The binder covers a largely helical face of its target, a DUF4404 family protein from Methylococcaceae, where exposed hydrophobic side chains lie among polar and charged ones. All structures and binding outcomes here are computational predictions, not measured results.

Target sequence: MSQQKLNDVIHELKNQIASLEVSDAQAKQKLQSLVEGLEEKLRSPADAGHHHGLVEEVRDSVEHFEVEHPRITAILNDLMMTLSNMGI

Starting binder: SREIERLARRERRIREELVGEARRLLRRVRDPRKRRAYAANIDVLDFVLRYLGRRLARVDPGDREDIRTLDRKIDEAEEFIRELIREIA

A model of the two together, with the target as the first chain:
Amino acid sequence: MSQQKLNDVIHELKNQIASLEVSDAQAKQKLQSLVEGLEEKLRSPADAGHHHGLVEEVRDSVEHFEVEHPRITAILNDLMMTLSNMGI
Amino acid sequence: SREIERLARRERRIREELVGEARRLLRRVRDPRKRRAYAANIDVLDFVLRYLGRRLARVDPGDREDIRTLDRKIDEAEEFIRELIREIA
Repeated sequence: MSQQKLNDVIHELKNQIASLEVSDAQAKQKLQSLVEGLEEKLRSPADAGHHHGLVEEVRDSVEHFEVEHPRITAILNDLMMTLSNMGI
Repeated sequence: SREIERLARRERRIREELVGEARRLLRRVRDPRKRRAYAANIDVLDFVLRYLGRRLARVDPGDREDIRTLDRKIDEAEEFIRELIREIA
């Protein structure tokens, strides 16, 4: 359910990261760091402090990518919903 | 299109009525840890719903797959906010 959905979103995000241009190095690095945090969330789902930090990082990333990367932005919004639903 | 207009009205109604209801109920929560957690979830839903509203304003009326995707995402947001209201109440 929620963990499978999170894993699916992580895979989609990794595919988009692989498609980024070399000139987007900072964007790529930002998303790779986010993926690492998400993978840690899968390993330690109950850490409330980590969970809230991830949600904030995802929200900031949506604002960063919305203009230039609409597909990534859509994935990040799905991710934000998935993470928030898991925290209930 | 009429379908897009209906979805946009629905997004706005959820945001104005259900997010508003959740925020009103939040004022009754005394535990500061619970209040902060609920507030964070409400803020995420408000953010997502506003994003969906922006998508609906720009969606191609002929792209029926994208419209169905937006419809499904609005449904998911509504379910989440209603569950959150039940938890706070």

The binder meets this face with its second and third helices. Each step mutates the running best and is compared with it.

The first step is Y51->R + F80->Y. Y51 rests against target T73 and N77, and F80 against target M81, S84, N85 and I88. In this model, the pair appears to leave the binder worse at binding. No reliable placement emerges, so either mutation could be responsible.

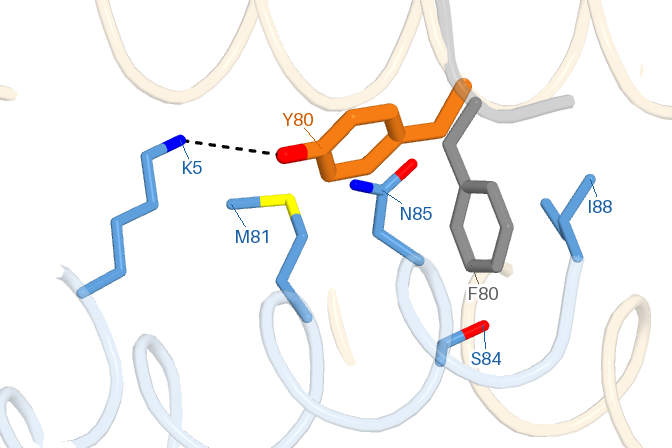
F80->Y near target M81, S84, N85 and I88, with the old side chain gray, the new one orange and target residues blue. In every panel, a dashed line is a polar contact in that particular model; a bond that most other predictions lack is treated as absent in the text.

Next comes F47->V + K73->P + E83->I. F47 lies across target R59, V62, E63 and M80, K73 forms a salt bridge with target D78, and E83 grazes target N85 and I88. The predicted outcome is a steep decline, with no dependable pose. Valine probably underfills the ring's space, and proline may disrupt helix 3.

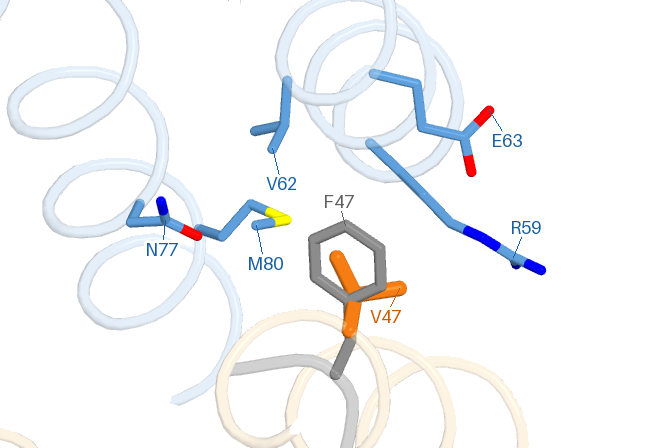
F47->V near target R59, V62, E63 and M80.

F47->Y + E76->D changes the same ring and a glutamate that skims target M81. The variant is expected to lose much of its affinity. The model cannot place it confidently, leaving it unclear whether the added hydroxyl or the shorter acid matters more.

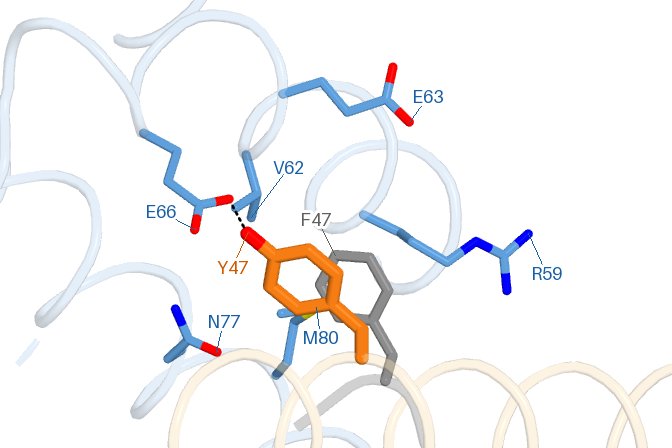
F47->Y near target V62, E63 and M80.

F47->M + Y51->H + E83->D alters both aromatics on helix 2, which together span target R59 to M80, plus the peripheral E83. Modelled binding appears far worse, and the pose is uncertain. Flexible methionine and smaller histidine may supply too little flat packing surface.

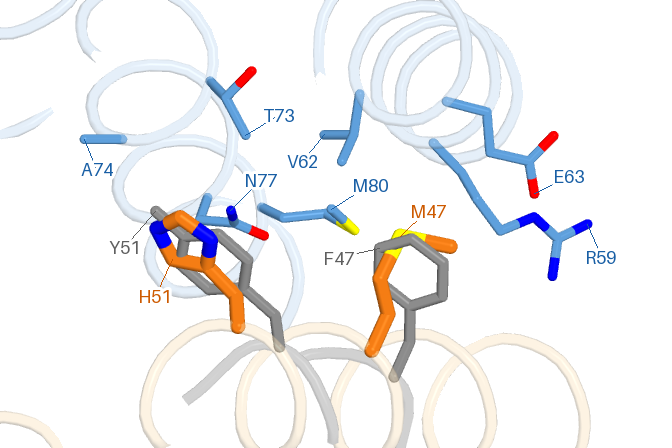
F47->M + Y51->H near target V62, T73, N77 and M80.

In A37->G + A40->F + F80->M, the alanines only brush target H52 and R59, respectively, while F80 covers the patch around target M81. The predicted outcome is an improvement, and this becomes the running best. F40 reaches target H52, V55 and E56, binder M80 keeps target M81, S84 and N85, and G37 makes no lasting contact. The added ring plausibly extends the interface, though its contribution is not isolated.

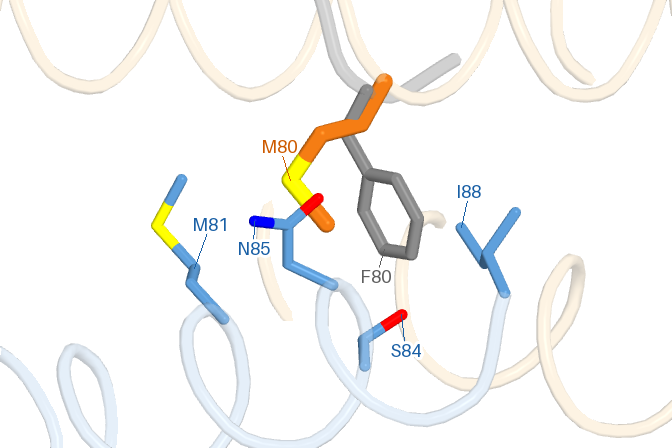
F80->M near target M81, S84, N85 and I88.

F40->H alone changes the ring lying on target H52, V55 and E56. This variant is predicted to lose affinity. Histidine retains the first two contacts but drops E56, suggesting that a smaller, more polar ring covers the patch less well.

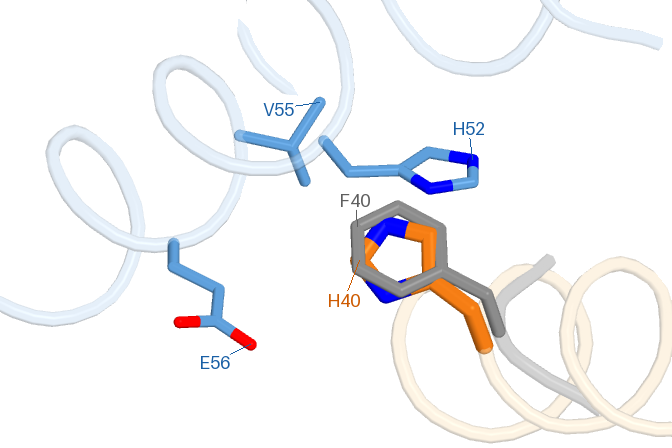
F40->H near target H52, V55 and E56.

F40->I + L52->F + R54->T changes that ring, a leucine just touching target N77, and an arginine paired with target E66. In the model, it leaves the binder far worse at binding, without a trustworthy pose. Giving up both the ring and a salt bridge could explain this.

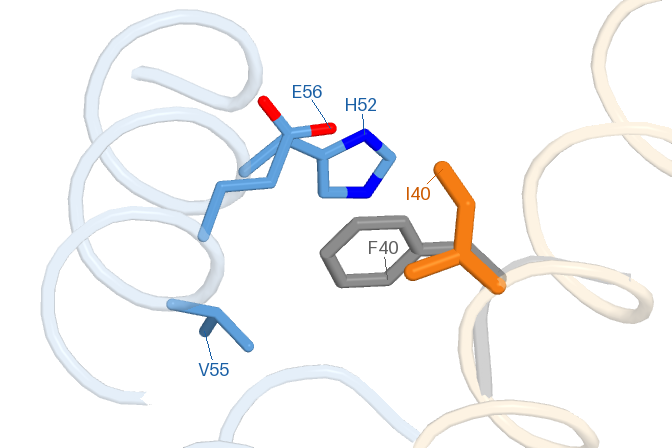
F40->I, overlaid on the earlier design's pose, near target H52, V55 and E56.

With F40->N + L45->N + K73->N, asparagines replace the ring near target V55, a leucine grazing target S84, and the partner of target D78. The computed outcome is a decline. N40 leaves its patch and N73 has no stable contact, which apparently outweighs a new hydrogen bond from binder N41 to target S84.

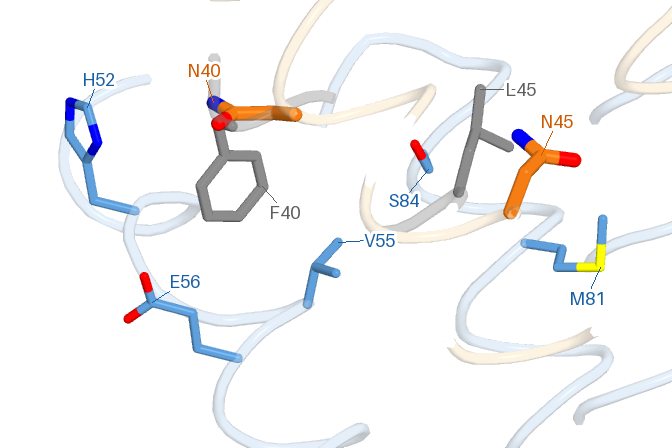
F40->N + L45->N near target H52, V55, E56, M81 and S84.

F47->D + E76->K replaces the ring over target V62 and M80 and a glutamate now resting on target M81. Predicted affinity drops sharply, and no clear pose forms. Aspartate would put a negative charge beside target E63 while removing hydrophobic cover, a likely double penalty.

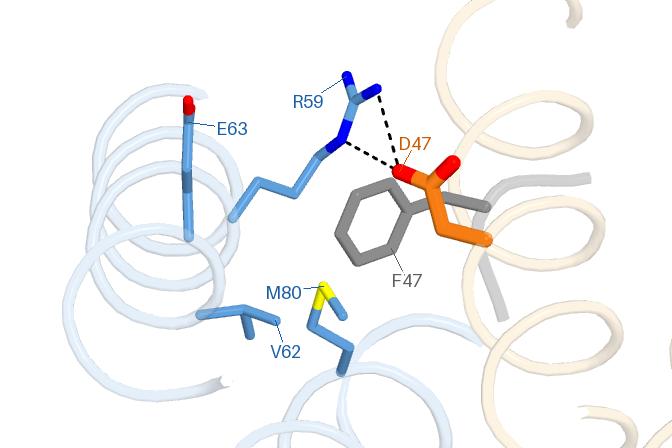
F47->D near target R59, V62, E63 and M80.

D43->Q + F47->R + M80->R changes a light contact with target R59, the central ring, and the methionine against target M81, S84 and N85. Modelled binding appears worse. R47 forms a salt bridge with target E63 and R80 hydrogen-bonds to target N85, but R47 no longer covers target V62 or M80. The polar gains seem not to repay the lost packing.

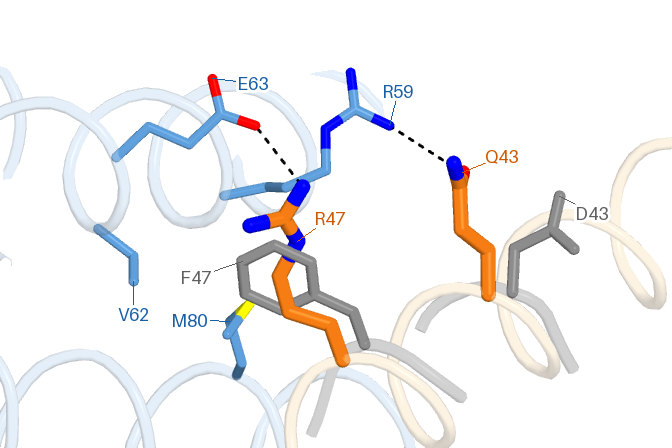
F47->R + D43->Q near target R59, V62, E63 and M80.

Then comes F40->Y + D43->E + E76->K, at positions touching target H52, V55 and E56, target R59 (lightly), and target M81. The predicted outcome is a large decline, with placement unresolved. E76->K has now appeared in two poor variants, perhaps because its charge is unwelcome, but never alone.

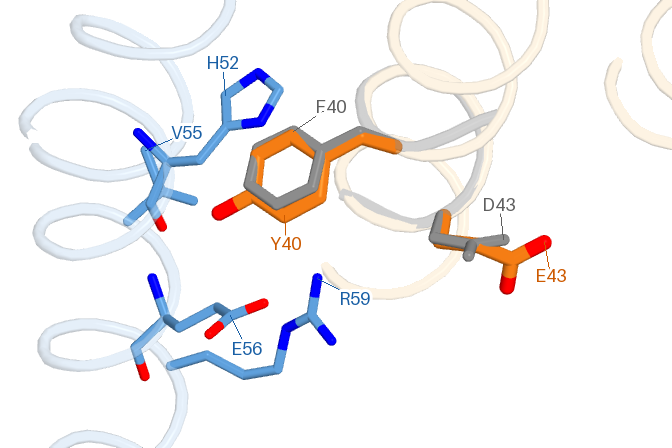
F40->Y + D43->E, overlaid on the earlier design's pose, near target H52, V55, E56 and R59.

V48->S replaces a valine sitting against target N77 and M81. The variant is predicted to gain a great deal of affinity and becomes the running best. Serine hydrogen-bonds to N77 while still touching M81, and binder Y51 now reaches target V62. A small hydroxyl probably suits the asparagine's amide better than a methyl group does, and may let the helix settle closer.

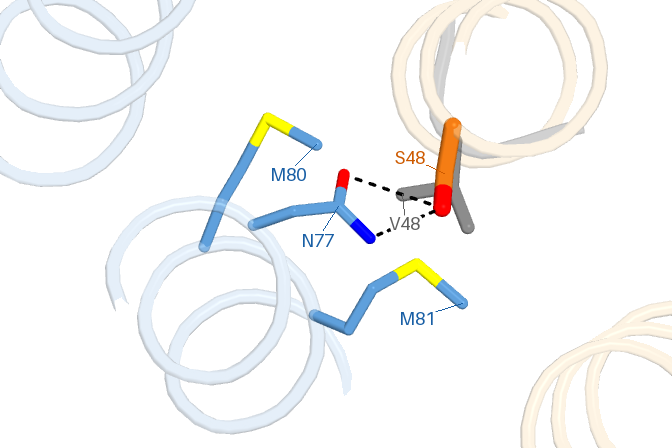
V48->S near target N77, M80 and M81.

F40->W + N41->E changes the ring on target H52, V55 and E56 and an asparagine brushing target S84. In this model, the binder appears to bind less well. Despite its size, tryptophan touches only H52 and V55, and E41 finds no regular partner, so extra bulk seems to buy nothing.

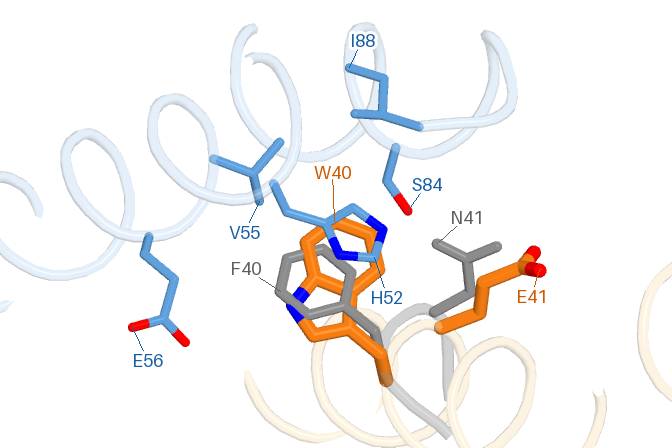
F40->W + N41->E near target H52, V55, E56 and S84.

Next is V44->W + Y51->H + M80->T. V44 touches target V55 and M80, and binder M80 touches target M81 and N85. Y51 contacts target V62, E66, T73 and N77 and hydrogen-bonds to the backbone of target A74. The computed outcome is a severe decline, with no convincing pose. Tryptophan may crowd the interface, and histidine probably cannot match tyrosine's reach.

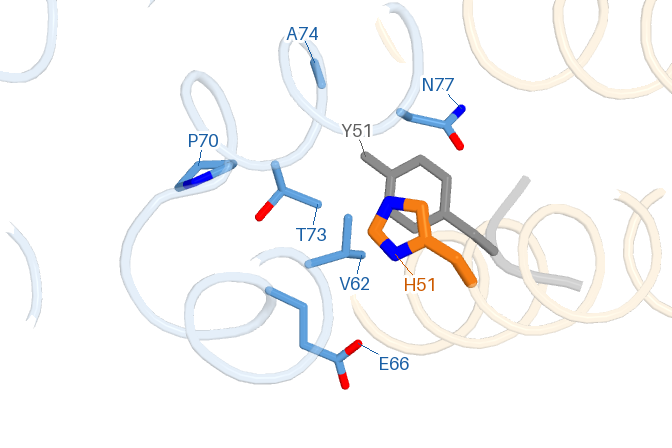
Y51->H near target V62, E66, T73, A74 and N77.

F40->L + F47->Y changes the rings centred on target V55 and V62. The variant is expected to lose affinity heavily. L40 loses target E56, Y47 loses target E63, and binder Y51 gives up both target V62 and its backbone hydrogen bond. The extra hydroxyl may displace its neighbour, although leucine could share the blame.

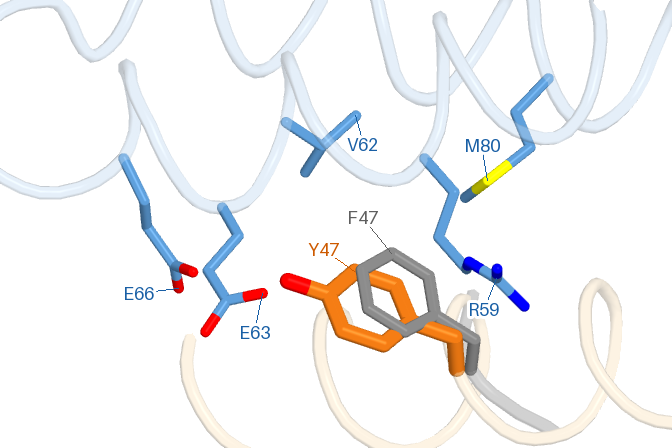
F47->Y near target R59, V62, E63 and M80.

In F47->Q + K73->N + E87->W, F47 covers target V62 and M80, K73 pairs with target D78 but sits near the like-charged target K5, and E87 has no consistent contact. Modelled binding appears far worse, and the pose is doubtful. Glutamine is probably too polar to stand in for the ring.

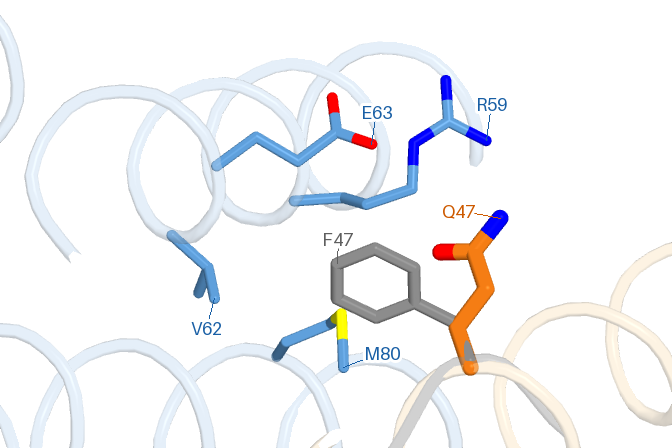
F47->Q, overlaid on the earlier design's pose, near target R59, V62, E63 and M80.

E76->F replaces a glutamate that by now forms a salt bridge with target K5. The predicted outcome is a large decline. Phenylalanine does lie against target M81, but that seems poor compensation for the lost charge pair.

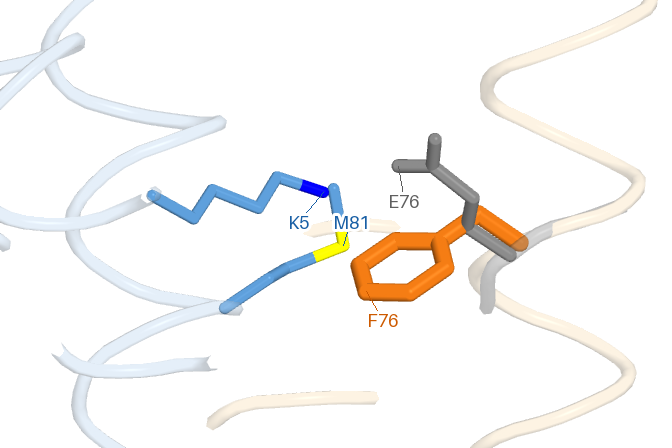
E76->F near target K5 and M81.

L45->V + K73->S changes a leucine grazing target M81 and the lysine near target D78 and K5. The variant is predicted to gain affinity and is carried forward. V45 still only skims M81, S73 has no persistent contact, and binder L84 now meets target I88. Relieving repulsion from K5 may outweigh losing the salt bridge, but the two mutations are not separated.

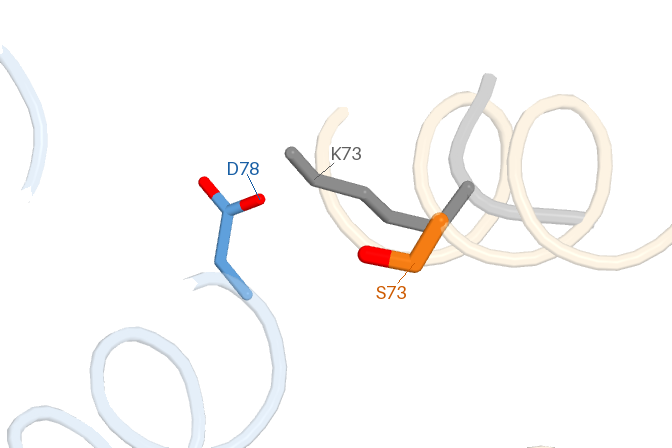
K73->S near target D78.

This is the best design overall, carrying A37->G + A40->F + L45->V + V48->S + K73->S + F80->M. It is predicted to bind far better than the start, with a confidently modelled interface.

Final binder: SREIERLARRERRIREELVGEARRLLRRVRDPRKRRGYAFNIDVVDFSLRYLGRRLARVDPGDREDIRTLDRSIDEAEEMIRELIREIA

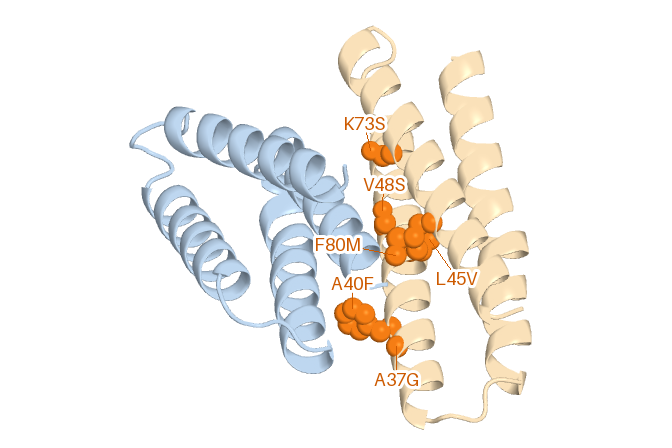
The final complex, with the target pale blue, the binder pale orange and side chains that differ from the start as orange spheres.

The predictions favor three aromatics along binder helix 2: F40 over target H52, V55 and E56, F47 over target V62 and M80, and Y51 with its hydrogen bond to the backbone of target A74. Among them, they favor a small hydrogen-bonding serine at 48, facing target N77. The best design also keeps compact V44 against target M80, N41 bonded to target S84, and R54 paired with target E66.

On helix 3, the predictions favor glutamate at 76 to meet target K5. Binder M80 and L84 cover the target's M81-to-I88 end, and a small neutral residue at 73 accompanies a predicted gain, though none of these three is tested alone.

What they disfavor is trading away the rings or the acid at 76. Every variant replacing F40, F47 or Y51 fares worse in the model, even with another aromatic, although nearly all carry additional mutations.